# Minibinder variants against Arabidopsis thaliana TPD1 protein homolog 1

Target, TPD1 protein homolog 1: NDFEGSNDRRSIALKARSFVSINENRTALSRKLLLSPDIGDGTNRIGQDCSKDDIVLFQGSTNPLPSGVPSYTVEIFNSCVSDCNIAEIHVSCGWFSSVRLVNPRVFRRLDYDDCLVNDGQPLGPGQSLSFQYANSFSYPLSVASVSCF

Starting binder: NPNEEALKLIKELLDVRAKAIEVVLKEKDPEKFKQKMNELLEKAISIIQEYKKIKGVDKYYRLEFEMAVFNIAQILAKYMGKEDAEKLLKAYQ

Co-folded model of the target and the binder:
Amino acid sequence: NDFEGSNDRRSIALKARSFVSINENRTALSRKLLLSPDIGDGTNRIGQDCSKDDIVLFQGSTNPLPSGVPSYTVEIFNSCVSDCNIAEIHVSCGWFSSVRLVNPRVFRRLDYDDCLVNDGQPLGPGQSLSFQYANSFSYPLSVASVSCF
Amino acid sequence: NPNEEALKLIKELLDVRAKAIEVVLKEKDPEKFKQKMNELLEKAISIIQEYKKIKGVDKYYRLEFEMAVFNIAQILAKYMGKEDAEKLLKAYQ
């Protein structure tokens, strides 16, 4: 019953897979989580110099909530050095759910494993935004697709 | 407004989730642990039952509620048992 067991990334991943398997017999959510979202990463316009790799996503631990629930800061940064406005930033967010609701204009779920950054609005070169979330472990978050302008 | 009603229940469910995490962190007595987690499970089921009465909830709120349910079920599966997680999920269906 110790929280230390829940920080074991391998144990957490195995539990998540077991939970997904249970739901696969019962809900469409499980099927969406098992299907890799591998189609969405090629949406950049032909001939553009920018890509989803220009959006850098960091996350790290921060001070827990007063209740002791762990907290994490996510920073999303457009690393372009020139005229590369990047919009429609979609993040593969898995089962993401924060104990403290995140401002939906900054980061919100559109579907299973698909979360939208900045309400779809562009980040200009060198611009960043950040948000915090709370959960017993950090979620694997990665940029899935972008649109360059 | 159904989205405002749903949001209220989402926040109540997230509070149950936060309290479950707090029990995991702080309660050392196995009997009290099970008692507190069962009380939180029953409260989560009650919140789900109220949520299911609401019609016309937009997709954003529906997904937020659903993700909260699934994350509580994950806590239950890890720290209580598969049967407890299934009880919650059956209430949601």

Nothing here is measured in a lab: the structures and the effect of each change are computed predictions.

## Step 1: L25→F

Binder L25, on helix 1, rests against G68 in a target loop. With phenylalanine there, the design ranks far worse, and the starting binder remains the current lead. The variant cannot be placed reliably on the target, so its contacts offer no explanation. The ring may be too bulky to sit so near the loop backbone.

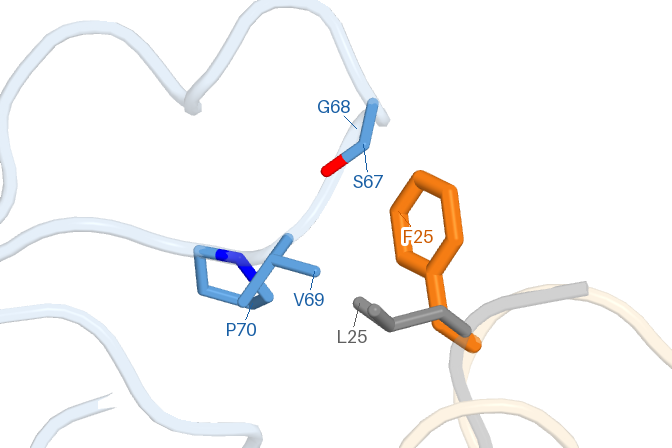
L25→F near target S67, G68, V69 and P70, with the old binder overlaid on the new pose (old side chain gray, new one orange, target residues blue). Here and below, any dashes link polar atoms that lie close in one sampled model; the description keeps to bonds found in a majority of the models.

## Step 2: M67→F

On helix 3, M67 lies against target W95, R109 and Y112. Predicted binding is slightly weaker with phenylalanine, and the change is dropped. F67 touches the same residues, but the binder shifts. Its E64 gains a salt bridge to target R109, while its K59 loses one to D111 and its R17 loses a hydrogen bond to Y139. The rigid ring seems to fit at a small cost elsewhere.

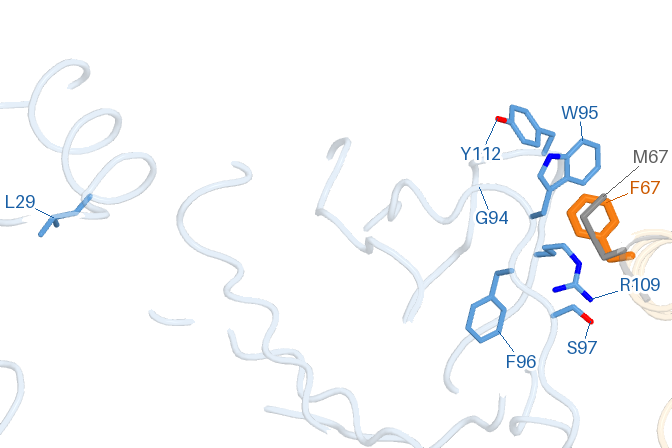
M67→F among target W95, F96, R109 and Y112.

## Step 3: R17→H

R17, on helix 1, hydrogen-bonds to target S97, N135 and Y139 and leans on S97 and V99. The histidine variant ranks better and becomes the current lead. H17 keeps only the V99 contact and the N135 bond, but the pose moves: binder A18 meets target V99, I21 meets N135, and N71 bonds to N135. The shorter side chain probably lets its neighbours settle closer.

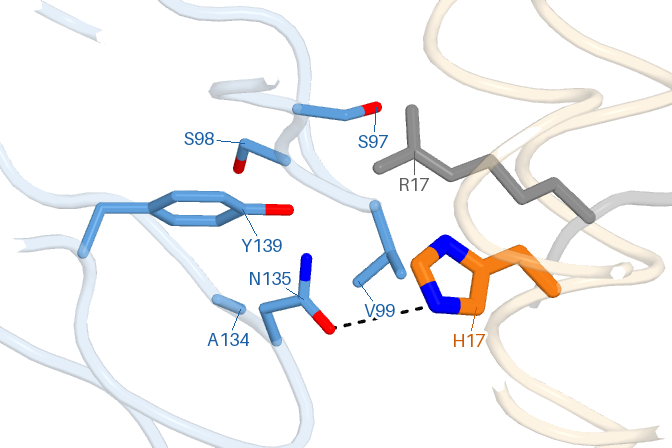
R17→H beside target S97, V99, N135 and Y139.

## Step 4: L63→E

L63, on helix 3, sits against R109 and D111 in a target strand. Glutamate makes a far poorer predicted binder and is not kept. In a shifted pose, E63 forms a salt bridge with target K15 and a backbone hydrogen bond to R109, while binder H17 and I21 lose their links to N135. The new polar contacts apparently cannot replace leucine's nonpolar packing on the strand.

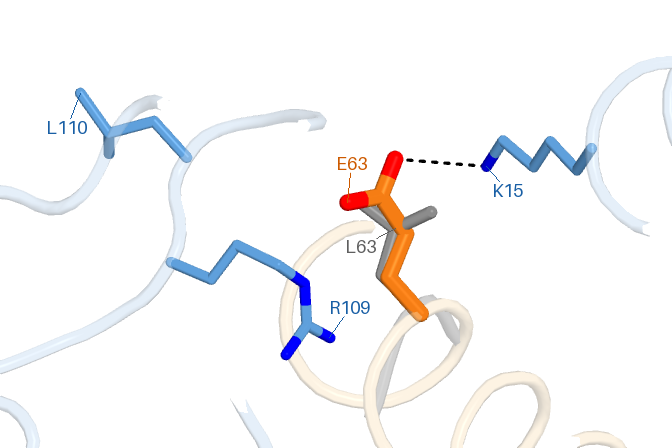
L63→E with target K15, R109 and L110, the old binder overlaid on the new pose.

## Step 5: Q74→M

Further along helix 3, Q74 touches target F137. The modelled interface improves slightly with methionine, which is carried forward. M74 lies against target F19 instead, and binder N71 gains contact with S97. A flexible nonpolar side chain plausibly suits these aromatic surroundings better than an amide.

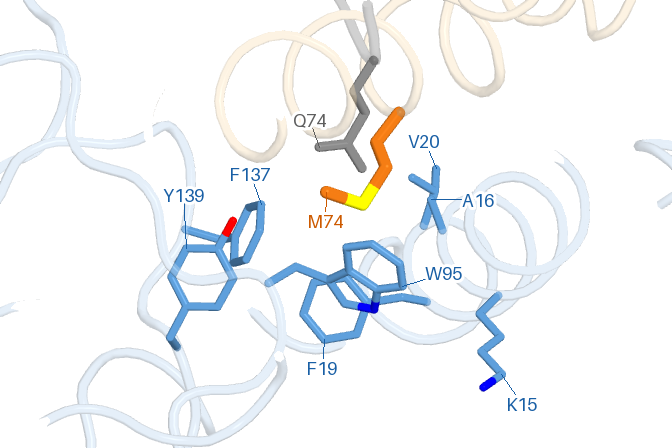
Q74→M near target F19, W95, F137 and Y139.

## Step 6: I10→L, M67→F and F70→K

I10, on helix 1, contacts target L101. On helix 3, M67 touches target W95 and R109, and F70 touches I12 and W95. Predicted binding is improved, and all three changes enter the current lead.

L10 stays on L101, F67 reaches Y112 as well as W95 and R109, and K70 keeps only W95. As the pose shifts, binder L63 gains target L110, and M74 moves from F19 to W95. No single change can take the credit; M67→F alone ranks slightly worse in step 2, so its effect may depend on its surroundings.

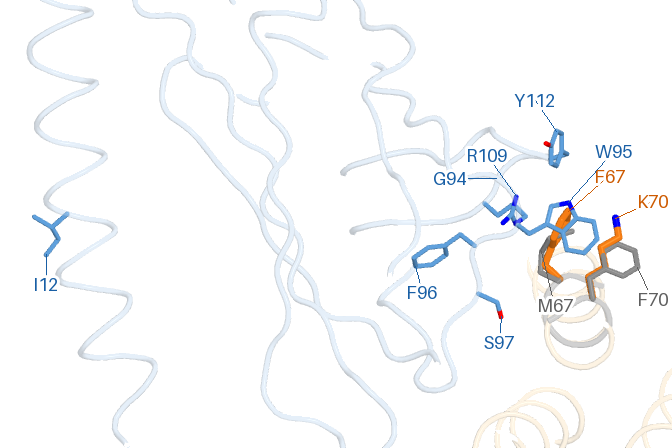
M67→F and F70→K with target I12, W95, R109 and Y112.

## Step 7: L14→M, K70→F and N71→H

L14, on helix 1, covers target V99 and L101, and K70 lies along W95. N71, on helix 3, touches target S97 and hydrogen-bonds to N135, Y139 and the W95 backbone. This combination ranks worse and is set aside.

M14 adds target R100, and F70 adds I12 and A16. H71 keeps the bonds to W95 and Y139 but not to N135. That loss may matter, though the changes cannot be separated here.

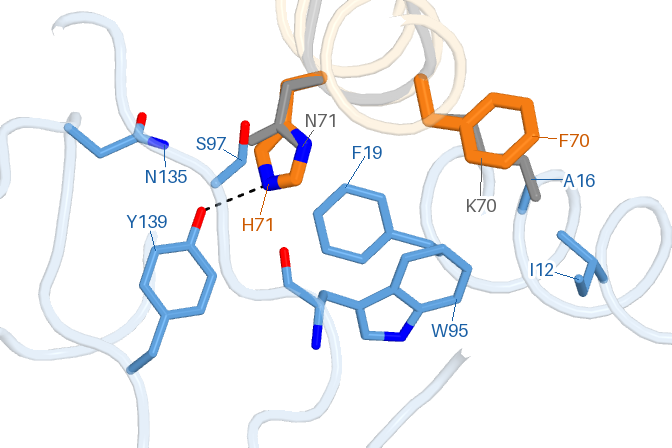
N71→H and K70→F near target I12, W95, N135 and Y139, the old binder overlaid on the new pose.

## Step 8: F67→D

The F67 ring nestles against target W95, R109 and Y112. With aspartate, predicted binding is greatly reduced, so phenylalanine stays. D67 touches W95 and F96 and forms a salt bridge with R109, but it misses Y112, and binder M74 leaves W95. Burying a charge among aromatic rings probably costs more than the salt bridge returns.

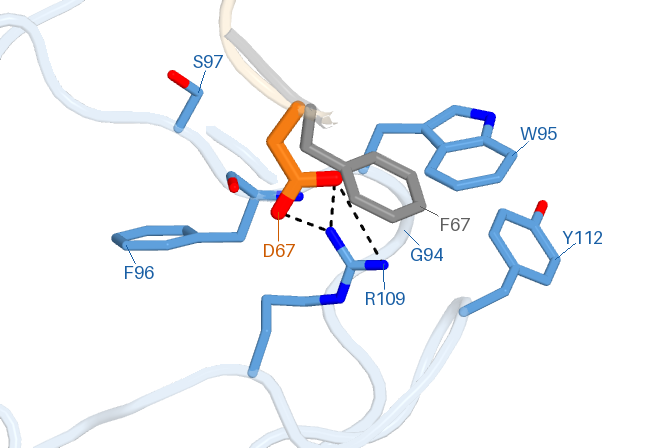
F67→D among target W95, F96, R109 and Y112.

## Step 9: L10→V, A18→G and K70→F

Binder L10 touches target L101, A18 on the same helix touches V99, and K70 touches W95. The modelled interface deteriorates, and none of the changes is kept. V10 still reaches L101 and F70 adds target I12, but G18 only grazes V69 and V99. Glycine removes a packing methyl group and tends to destabilize helices, making it a plausible but unproven cause.

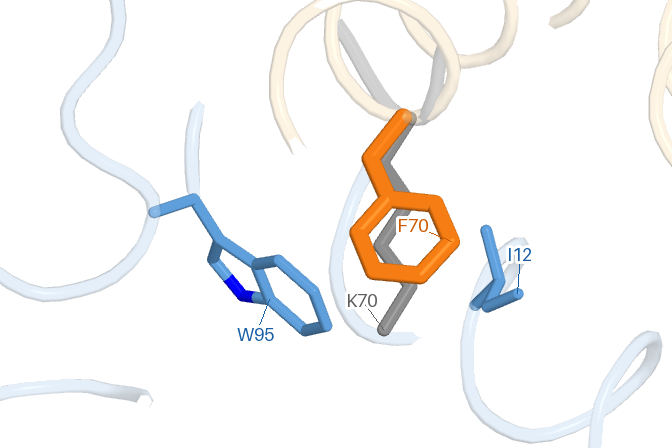
K70→F beside target I12 and W95.

## Step 10: A68→T

A68, on helix 3, makes only glancing contact with target S97. The threonine variant is a poorer predicted binder, leaving the current lead in place. T68 is no more engaged, while binder K59 loses its hydrogen bond to the target L110 backbone and M74 moves from W95 to F137. A β-branched residue may disturb how the helix sits.

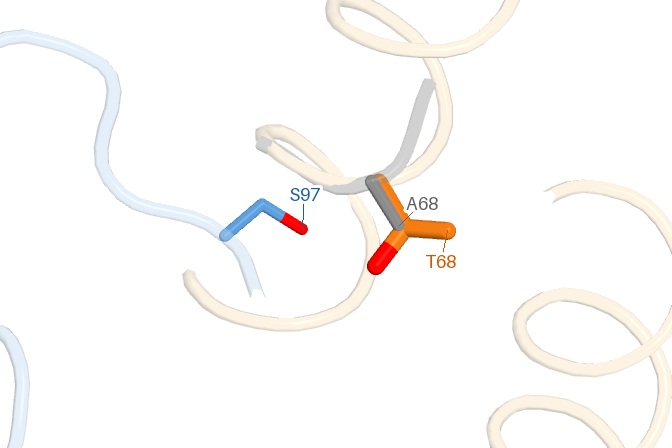
A68→T next to target S97.

## Step 11: K70→F

K70, which lies along target W95, now changes on its own. Predicted binding is essentially unchanged, and lysine is retained. F70 also rests on W95, while binder M74 gains target I12 and K15. Either a ring or lysine's hydrocarbon stem seems adequate here, which suggests that the accompanying changes account for the losses in steps 7 and 9.

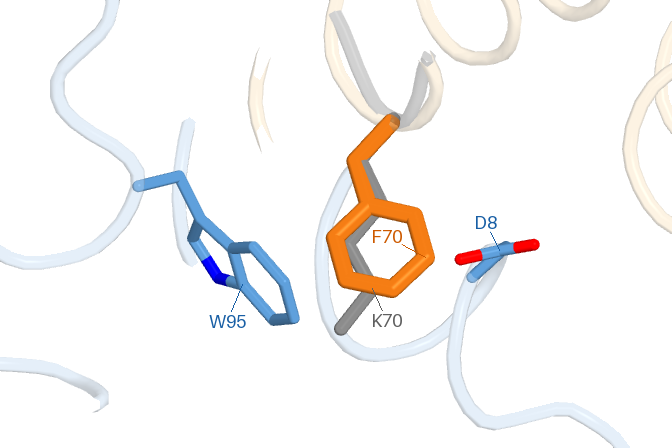
K70→F with target D8 and W95.

## Step 12: F67→E

Glutamate replaces the binder ring that contacts target W95, R109 and Y112. The design ranks far worse and is discarded. E67 touches W95 and S97 and pairs with the charge of R109, but binder I21 loses target N135 and S136, and K70 loses W95. As with aspartate, the likely problem is a charge in a site that favors nonpolar bulk.

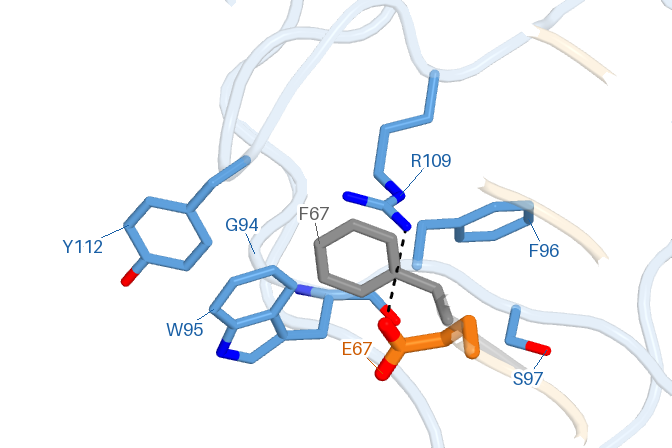
F67→E among target W95, S97, R109 and Y112.

## Step 13: L14→E, Y60→I and F67→L

Binder L14 covers target V99 and L101. On helix 3, Y60 rests on target P104 and R108, and F67 on W95, R109 and Y112. Predicted binding is far weaker after these changes, and the current lead stands. No reliable pose emerges, so the new contacts are unknown. A charge facing V99 and L101 is one suspect, but losing either aromatic ring could also contribute.

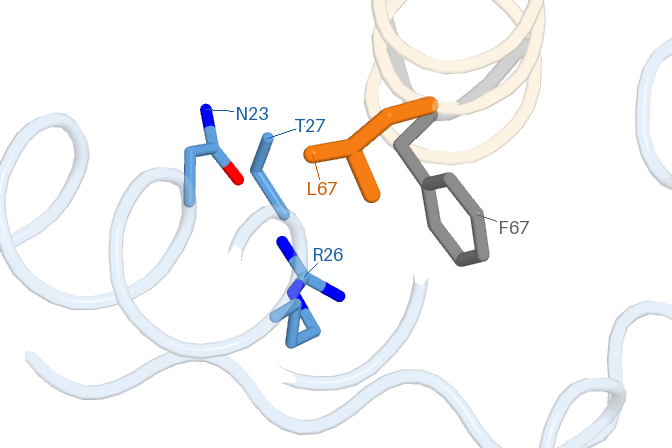
F67→L with target N23, R26 and T27, the old binder overlaid on the new pose.

## Step 14: Y60→E

Binder Y60 lies against target P104 and R108. Glutamate reduces predicted binding and is not adopted. E60 touches both residues without forming a salt bridge to R108, while binder L10 loses target L101 and K59 loses its bond to L110. The broad tyrosine ring probably covers the proline and the arginine stem better.

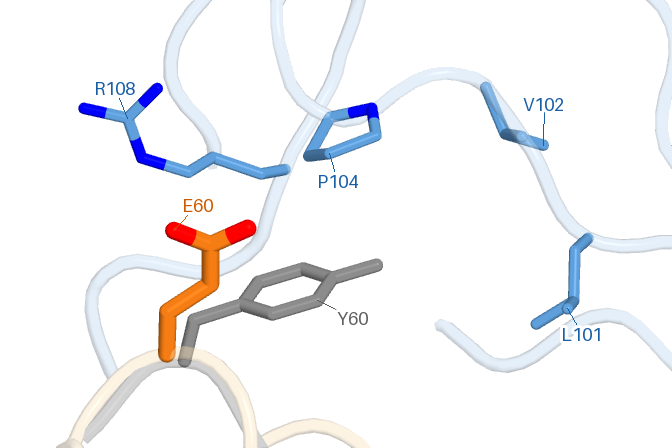
Y60→E near target L101, V102, P104 and R108.

## The best design

The design from step 6 is the best overall, carrying I10→L, R17→H, M67→F, F70→K and Q74→M. It ranks far better than the start, and its interface is predicted with confidence.

Final binder: NPNEEALKLLKELLDVHAKAIEVVLKEKDPEKFKQKMNELLEKAISIIQEYKKIKGVDKYYRLEFEFAVKNIAMILAKYMGKEDAEKLLKAYQ

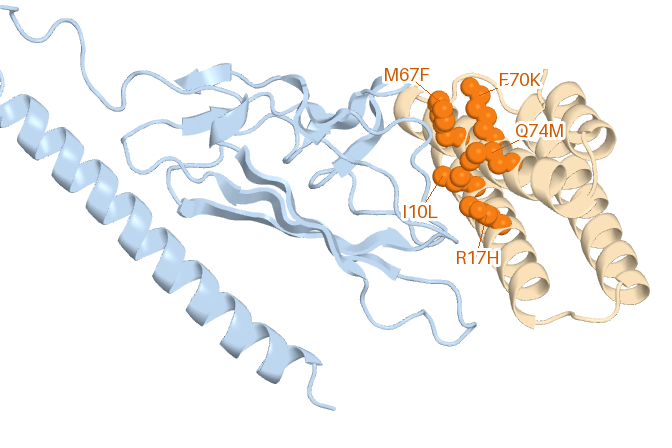
The whole final complex, with the target pale blue, the binder pale orange and side chains that differ from the start as orange spheres.

## What this target wants

On binder helix 1, the predictions favor a nonpolar face: L10, L14 and A18 over target V99 and L101, I21 against V69, N135 and S136, and L25 against G68. At position 17, compact histidine is preferred to arginine.

On helix 3, they favor an aromatic Y60 over target P104 and R108, an aliphatic L63 on R109 and L110, and a large nonpolar residue at 67 against W95, R109 and Y112. Methionine is slightly preferred to glutamine at 74, while 70 accepts lysine or phenylalanine. The modelled polar anchors are binder N71, bonded to target W95, N135 and Y139, and binder K59, bonded to the L110 backbone.

The predictions argue against acidic residues at binder positions 60, 63 and 67, even with target arginines nearby, and against phenylalanine at 25 or threonine at 68. Glutamate at 14, glycine at 18 and histidine at 71 are also suspect, though each appears only alongside other changes.